# Nanobody variants against dihydroneopterin aldolase

The target is dihydroneopterin aldolase from Betaproteobacteria.

Target sequence: MSVRMIARGIAVEMYVGIRDFEYQTPQTVIVNVEAEAALAYRPRDIGECLDYTRMCDFVHAWKDRPHTELVETLLFDVVEFCFADARVTRVDVEILKPTVIAQADAVGVGMRVTRADYQQLRVNRSAT

Starting nanobody, numbered sequentially along the chain: EVQLVESGGGLVQAGGSLRLSCVASGINISHDLMAWYRQPPGNERDWVATIVDDSTSYADSVKGRFTVSRDNAKNTLYLQMNSLEPEDTATYYCWDDEEDIWGQGTLVTVSS

The two are predicted to dock like this:
Amino acid sequence: MSVRMIARGIAVEMYVGIRDFEYQTPQTVIVNVEAEAALAYRPRDIGECLDYTRMCDFVHAWKDRPHTELVETLLFDVVEFCFADARVTRVDVEILKPTVIAQADAVGVGMRVTRADYQQLRVNRSAT
Amino acid sequence: EVQLVESGGGLVQAGGSLRLSCVASGINISHDLMAWYRQPPGNERDWVATIVDDSTSYADSVKGRFTVSRDNAKNTLYLQMNSLEPEDTATYYCWDDEEDIWGQGTLVTVSS
């Protein structure tokens, strides 16, 4: 059996991006995440494995970070946070910045990562 | 036929240790996500520990006392249980995610 934790619309004000104005003014960053876990039986263990409150707290702590130039760094941080639980088998994460002047409501990047992908990401990051 | 067989349960005094084994046959468990669950008398089955590759996770109630491991050469999953408490009394089951199968269980009784 698989179970998914779903947390959509986690908002945090933080300094992110490489443009000059982005260093001076915080932006709203929206995180959408789903973490899938392999569980054999369930009445009570979903909340312990897939605690969406811990996920929200993790993202909200980004408000205190120094300036983050690459949004991709934040994607990897979410993936690592989720896979710390061995029961997690897949993470789907996207990070969005709302926009008021573009032809889109928001723009951003995302990743879909299996545990096999995560193991490869760990190897690559350790080698560099 | 795919089968999991647990062993190593028994009666132990509080503070003692036991090592449970789960021998797999009909499959190779080397890369499988495997877990230990336990069912206390009169209660539902609770998660204890999970292992996949070199990653492990534990229920808060057993963290620091229990260790899950795997011997791929013997196709066997282990649960080392230290500092046992009466609350650890349960039937312990191994589970393989890939095949979605259980063993028959092995009873652990911890006396005070």
């Amino acid at each position: 059996m698989s179970v998914r934790m779903i947390a959509r619309g986690i908002a945090v004000e933080m300094y992110v991006g490489i443009r000059d104005f982005e260093y001076q003014t915080p932006q709203t960053v929206i995180v959408n995440v789903e973490a899938e876990a392999a569980l054999a039986y369930r009445p009570r263990d979903i909340g312990e494995c897939l605690d969406y409150t811990r996920m929200c707290d993790f993202v909200h702590a980004w408000k205190d970070r120094p300036h983050t130039e690459l949004v991709e760094t934040l994607l990897f941080d979410v993936v690592e946070f989720c896979f710390a639980d061995a029961r997690v088998t897949r993470v789907d994460v996207e990070i969005l910045k709302p926009t008021v002047i573009a032809q889109a409501d928001a723009v951003g990047v995302g990743m879909r990562v299996t545990r096999a992908d995560y193991q490869q990401l760990r190897v690559n990051r350790s080698a560099t | 036929e795919v089968q999991l067989v647990e062993s190593g349960g028994g009666l132990v005094q509080a503070g003692g240790s036991l090592r449970l084994s789960c021998v797999a046959s009909g499959i190779n468990i080397s890369h499988d996500l495997m877990a230990w669950y336990r069912q206390p008398p009169g209660n539902e089955r609770d998660w204890v520990a999970t292992i996949v590759d070199d990653s492990t996770s534990y229920a808060d109630s057993v963290k620091g006392r229990f260790t899950v491991s795997r011997d791929n050469a013997k196709n066997t999953l282990y649960l080392q249980m230290n500092s046992l408490e009466p609350e650890d009394t349960a039937t312990y089951y191994c589970w393989d995610d890939e095949e979605d199968i259980w063993g028959q269980g092995t009873l652990v009784t911890v006396s005070s």

All structures and mutation effects described here come from computation, not from experiment.

## 1. Leu33→Arg + Thr50→Tyr + Val52→Leu

The binder mutations Leu33→Arg + Thr50→Tyr + Val52→Leu are predicted to be strongly deleterious. In the starting design, Leu33 of CDR1 rests against target Ala38, while in CDR2, Thr50 meets target Ala86 and Arg87, and Val52 meets target Ala86 and Arg115. The variant cannot be placed reliably on the target. Larger side chains may crowd these close contacts, but no individual mutation can be blamed.

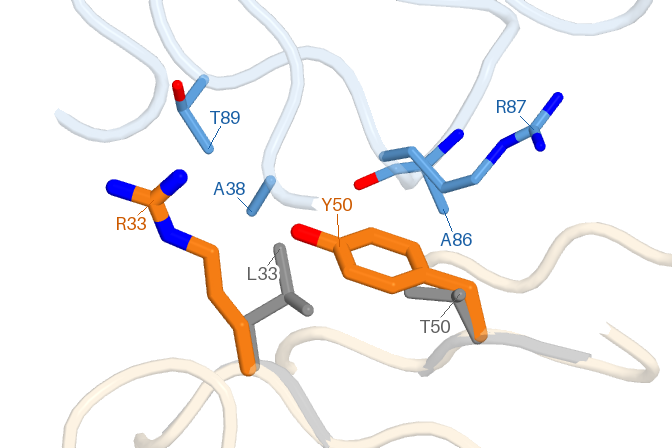
Thr50→Tyr and Leu33→Arg, overlaid on the earlier design's pose near target Ala38, Ala86 and Arg87, with old side chains gray, new ones orange and target residues blue. Dashes in these pictures mark polar contacts in a single prediction; some don't hold up in repeat predictions, and the text doesn't count them.

## 2. Asp54→Tyr + Ser55→Tyr + Trp95→Arg

With Asp54→Tyr + Ser55→Tyr + Trp95→Arg, predicted binding is sharply reduced. In the starting CDR2, Asp54 forms a salt bridge with target Arg122, and Ser55 lies against target Ala86. Trp95 of CDR3 covers target Ala38, Leu39 and Ala40. The variant, which has no dependable binding pose, gives up both a charge pair and a broad nonpolar contact, and either loss could contribute.

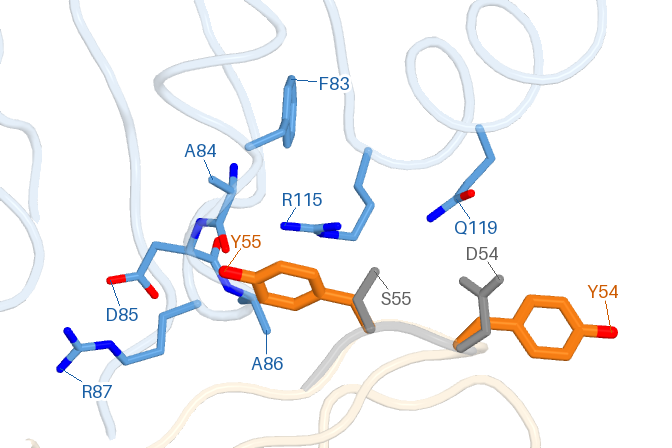
Ser55→Tyr and Asp54→Tyr, overlaid on the earlier design's pose near target Ala86, Arg115 and Gln119.

## 3. Thr50→Ser + Asp53→Pro + Ser57→Lys

The CDR2 combination Thr50→Ser + Asp53→Pro + Ser57→Lys is predicted to be very harmful. Originally, Asp53 only grazes target Gln119, whereas Ser57 hydrogen-bonds to the backbone of target Ala86, with Thr50 alongside. The model finds no convincing arrangement for the variant. Ser50 lacks threonine's methyl group, proline restricts the loop, and lysine is a poor substitute for a short hydroxyl side chain, but these possible causes are not separated.

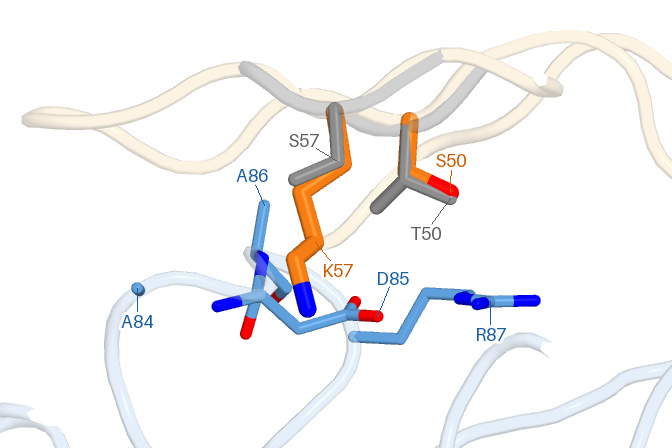
Ser57→Lys and Thr50→Ser, overlaid on the earlier design's pose near target Asp85, Ala86 and Arg87.

## 4. Asp54→Leu

The single mutation Asp54→Leu makes the nanobody much less likely to bind, by the model. The salt bridge to target Arg122 disappears, and leucine finds no lasting contact in its place. A second salt bridge, between framework Asp46 and target Arg44, is also lost. Leucine is close to aspartate in size, which suggests that the negative charge is what suits this position.

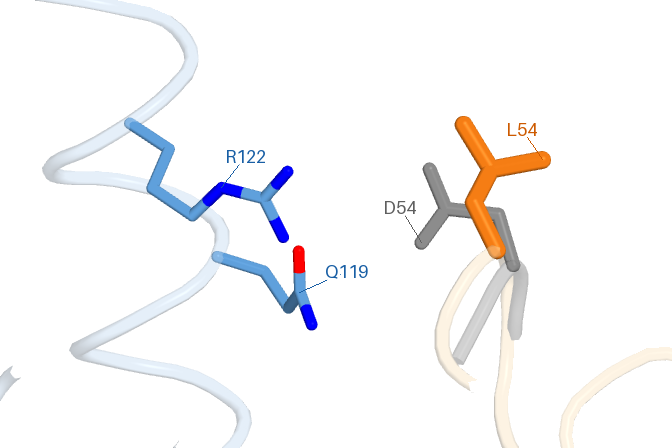
Asp54→Leu beside target Gln119 and Arg122.

## 5. Ser55→Arg

On introducing Ser55→Arg, the modelled interface deteriorates severely. Serine sits against target Ala86, but with arginine the complex has no well-defined pose. Electrostatics offers a plausible explanation: this part of CDR2 faces target Arg115 and Arg122, and an added positive charge could repel them or compete for the binder's own Asp54.

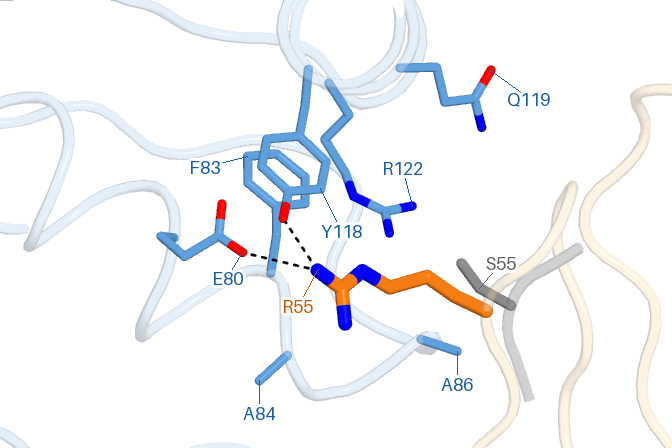
Ser55→Arg near target Ala86, Tyr118 and Arg122.

## 6. Asp53→Tyr + Ser55→Gly + Thr56→Val

Predicted binding is reduced by Asp53→Tyr + Ser55→Gly + Thr56→Val. Tyr53 extends over Arg115, Ala116 and Gln119 on a target helix that aspartate hardly reaches. However, Gly55 keeps only a faint contact with target Ala86, and Val56 is as peripheral as the threonine it replaces. Binder Trp95 also loses its contact with target Leu39. These losses, perhaps with extra loop flexibility from glycine, may outweigh the new aromatic contact.

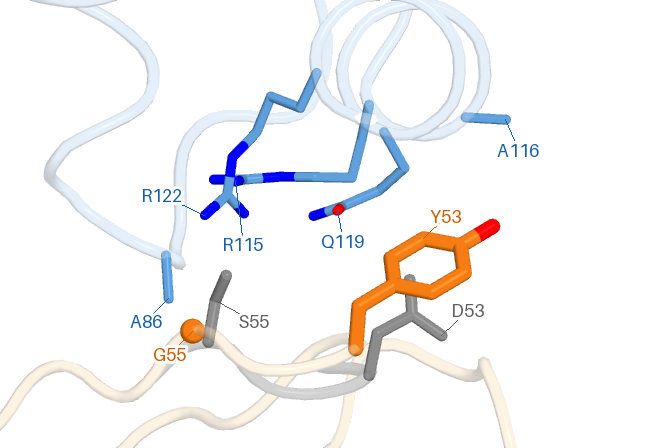
Asp53→Tyr and Ser55→Gly with target Ala86, Arg115, Ala116 and Gln119.

## 7. Asp97→Tyr

The CDR3 mutation Asp97→Tyr is predicted to be beneficial. Aspartate only skims target Ala38, whereas the tyrosine ring lies against both Ala38 and Thr89 on the target's strands. An aromatic ring probably covers these small, uncharged side chains better than a carboxylate can. Elsewhere, binder Asp53 settles against target Gln119, and binder Asp46 comes close to the like-charged target Glu48, a possible cost. This variant replaces the starting design as the running best.

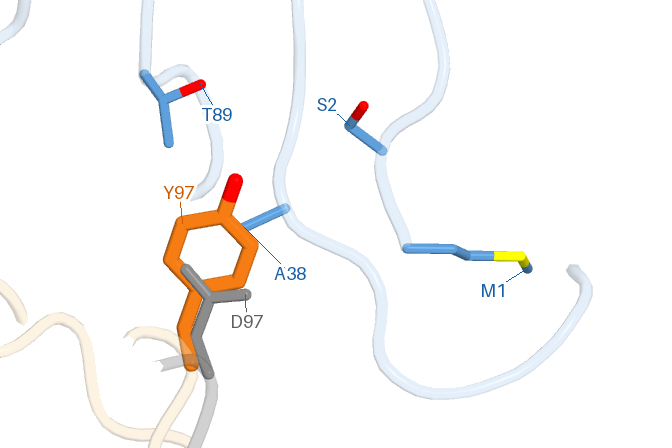
Asp97→Tyr beside target Ala38 and Thr89.

## 8. Trp95→Ser

Trp95→Ser, made in the new running best, is predicted to be highly deleterious. The indole ring spans target Ala38, Leu39 and Ala40, where a strand runs into a loop. Serine is too small to cover this nonpolar stretch, and the variant no longer docks convincingly. Together with variant 2, which places arginine here, this suggests that position 95 needs a large hydrophobic surface.

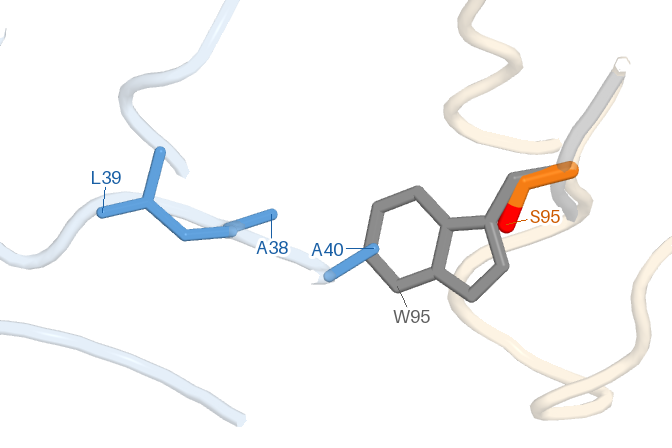
Trp95→Ser, overlaid on the earlier design's pose at target Ala38, Leu39 and Ala40.

## 9. Tyr97→Phe

Predicted binding is essentially unchanged by Tyr97→Phe. Phenylalanine makes the same contacts with target Ala38 and Thr89. The hydroxyl group therefore appears dispensable, and the gain in variant 7 is probably due to the ring. The running best keeps Tyr97.

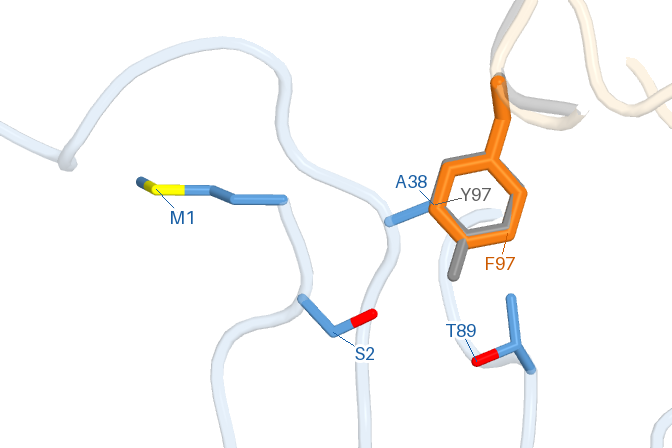
Tyr97→Phe beside target Ala38 and Thr89.

## 10. Thr56→Ile

The CDR2 mutation Thr56→Ile is predicted to be neutral. Threonine brushes target Ala84 and Ala86, and isoleucine brushes only Ala86. Binder Leu33 loses a contact with target Arg87 at no evident cost. Position 56 seems too peripheral for added hydrophobicity to matter, and the mutation is not retained at this step.

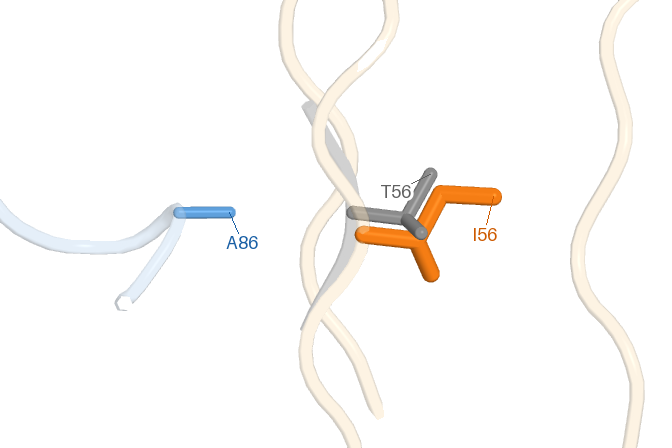
Thr56→Ile beside target Ala86.

## 11. His31→Asn + Asp53→Tyr + Thr56→Ile

With His31→Asn + Asp53→Tyr + Thr56→Ile, the modelled interface improves. Position 31 in CDR1 has no stable target contact before or after, and Ile56 remains marginal. Asp53 meets only target Gln119, while Tyr53 lies against both Gln119 and Arg115, whose long side chains offer a suitable surface for a ring.

Tyr53 is the likeliest source of the gain, since Thr56→Ile alone is neutral, but it is not separated from Asn31. Unlike variant 6, which also carries Tyr53, this design retains Ser55. All three mutations pass into the running best.

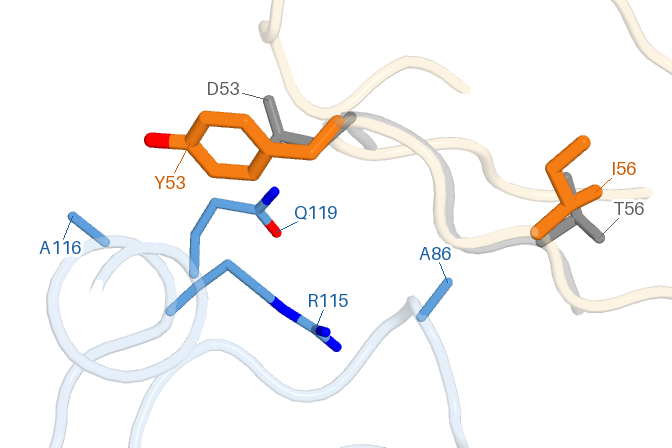
Asp53→Tyr and Thr56→Ile with target Ala86, Arg115 and Gln119.

## 12. Leu33→Ile + Tyr53→Asp + Ser57→Thr

The combination Leu33→Ile + Tyr53→Asp + Ser57→Thr is predicted to be harmful. Ile33 preserves the contact with target Ala38, and Thr57 preserves the hydrogen bond to the target Ala86 backbone. The restored Asp53, however, loses target Arg115 and only just reaches Gln119. This fits a useful role for the ring at position 53, although the other two mutations could also carry a cost.

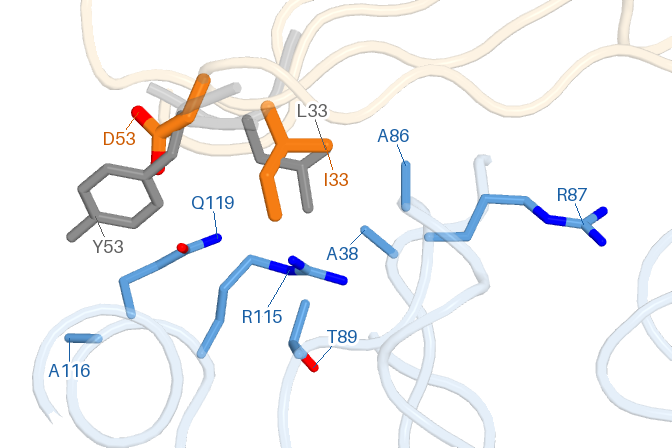
Leu33→Ile and Tyr53→Asp with target Ala38, Arg115 and Gln119.

## 13. Val52→Gly + Tyr53→Trp + Ser55→Leu

Val52→Gly + Tyr53→Trp + Ser55→Leu leaves the design far less likely to bind, by the model. Trp53 keeps the contacts with target Arg115 and Gln119 and adds Ala116. Leu55 presses against target Ala84 and Ala86, where serine in the running best only lightly touches Ala86, Arg115 and Arg122. Gly52, by contrast, nearly loses valine's contacts with target Ala86 and Arg115. A cavity or a looser loop at position 52 is a reasonable explanation, but that mutation is not tested alone.

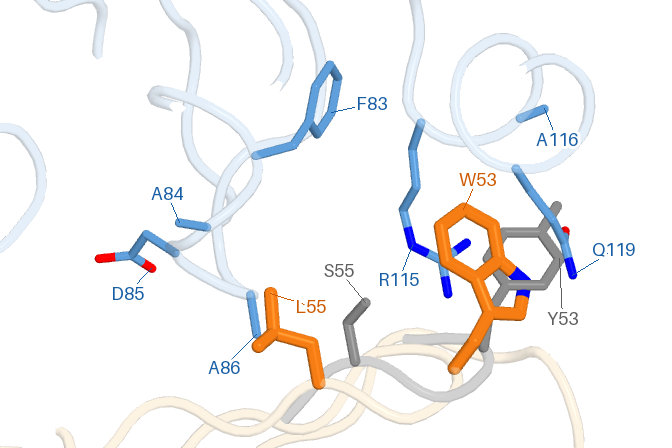
Tyr53→Trp and Ser55→Leu with target Ala84, Ala86, Arg115 and Gln119.

## 14. Ser30→Lys

The CDR1 mutation Ser30→Lys is predicted to be harmless, with no clear benefit. Neither side chain makes a persistent contact with the target, so the added charge presumably faces solvent. The running best keeps Ser30.

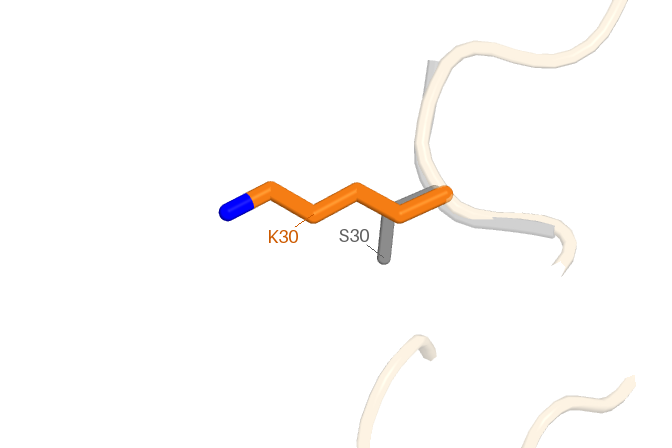
Ser30→Lys, with no target residue near enough to be drawn.

## 15. Ser57→Ala

Ser57→Ala is predicted to be deleterious. Removing the hydroxyl eliminates the hydrogen bond to the backbone of target Ala86, and alanine makes only glancing contact with target Asp85 and Ala86. Binder Ser55 gains closer contact with that same Ala86 but evidently does not compensate. The hydrogen bond probably helps fix CDR2 against this target loop, so Ser57 stays.

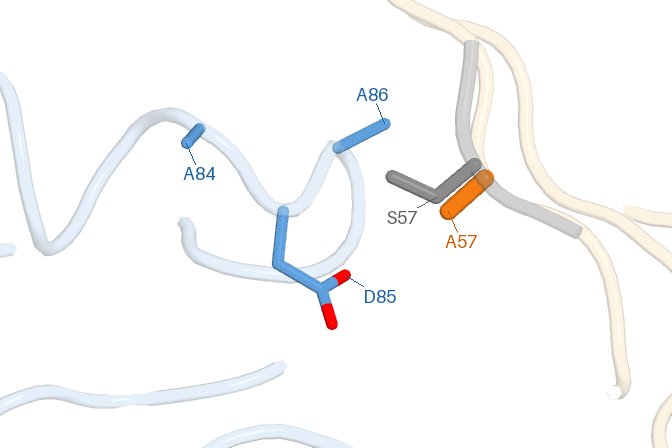
Ser57→Ala beside target Ala84, Asp85 and Ala86.

## 16. Ser55→Tyr

With Ser55→Tyr, predicted binding is about unchanged. In place of serine's light contacts, tyrosine lies against target Ala84, Ala86, Tyr118 and Arg122 and hydrogen-bonds to Tyr118 and Arg122. The contacts do not explain why this brings no gain, and Ser55 is retained.

The position can evidently accommodate bulk, which supports charge as the problem with Arg55. It also points to Tyr54 or Arg95 as the likelier liabilities in variant 2, although the surrounding sequence differs.

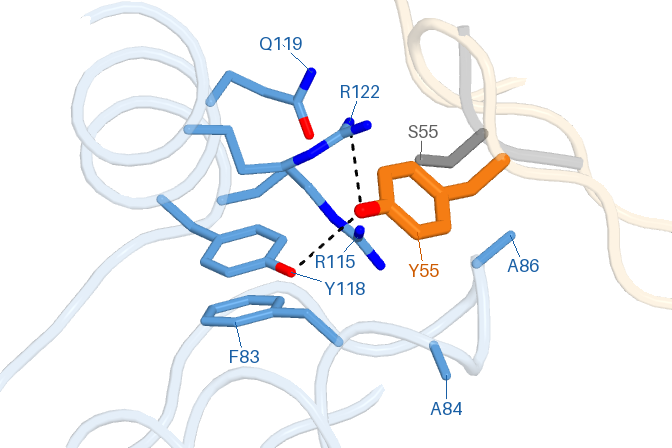
Ser55→Tyr with target Ala84, Ala86, Tyr118 and Arg122.

## Final design

The best design overall is variant 11, which differs from the start by His31→Asn + Asp53→Tyr + Thr56→Ile + Asp97→Tyr. Its predicted binding is improved over the starting design, and its interface is modelled with moderate confidence.

Final sequence: EVQLVESGGGLVQAGGSLRLSCVASGINISNDLMAWYRQPPGNERDWVATIVYDSISYADSVKGRFTVSRDNAKNTLYLQMNSLEPEDTATYYCWDYEEDIWGQGTLVTVSS

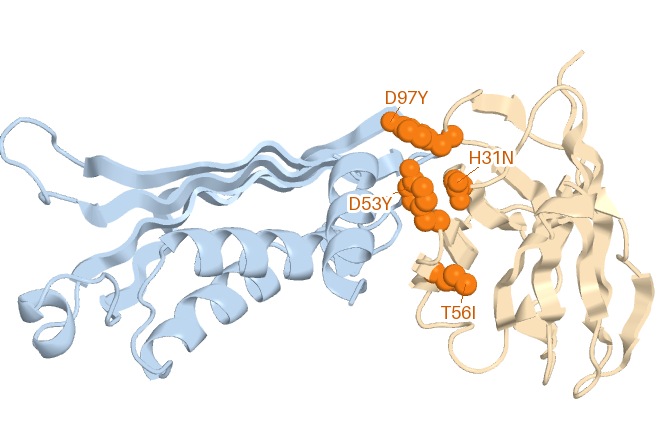
The whole final complex, with the target pale blue, the binder pale orange and the side chains that differ from the start as orange spheres.

## What the predictions favor

On the target's strands, the predictions favor aromatic cover from CDR3: tryptophan at binder position 95 over target Ala38, Leu39 and Ala40, and tyrosine or phenylalanine at 97 over target Ala38 and Thr89. Binder Leu33 adjoins this patch. Framework residues Tyr37, Glu44, Arg45, Trp47 and Trp102 contact target Ala40, Tyr41 or Arg87, but their importance is untested.

In CDR2, they favor an acidic residue at 54 to pair with target Arg122 and a small hydroxyl side chain at 57 to hydrogen-bond to the target Ala86 backbone. Less directly, from combined mutations, they support tyrosine at 53 against target Arg115 and Gln119, and keeping the compact Thr50 and Val52 against target Ala86.

The changes to avoid are shrinking Trp95, removing the charge at 54 or the hydroxyl at 57, and placing arginine at 55. Glycine at 52 or 55 is also suspect, though seen only in combinations. Binder positions 30 and 56 tolerate the single mutations tested without predicted benefit, and Tyr55 shows that additional contacts need not improve predicted binding.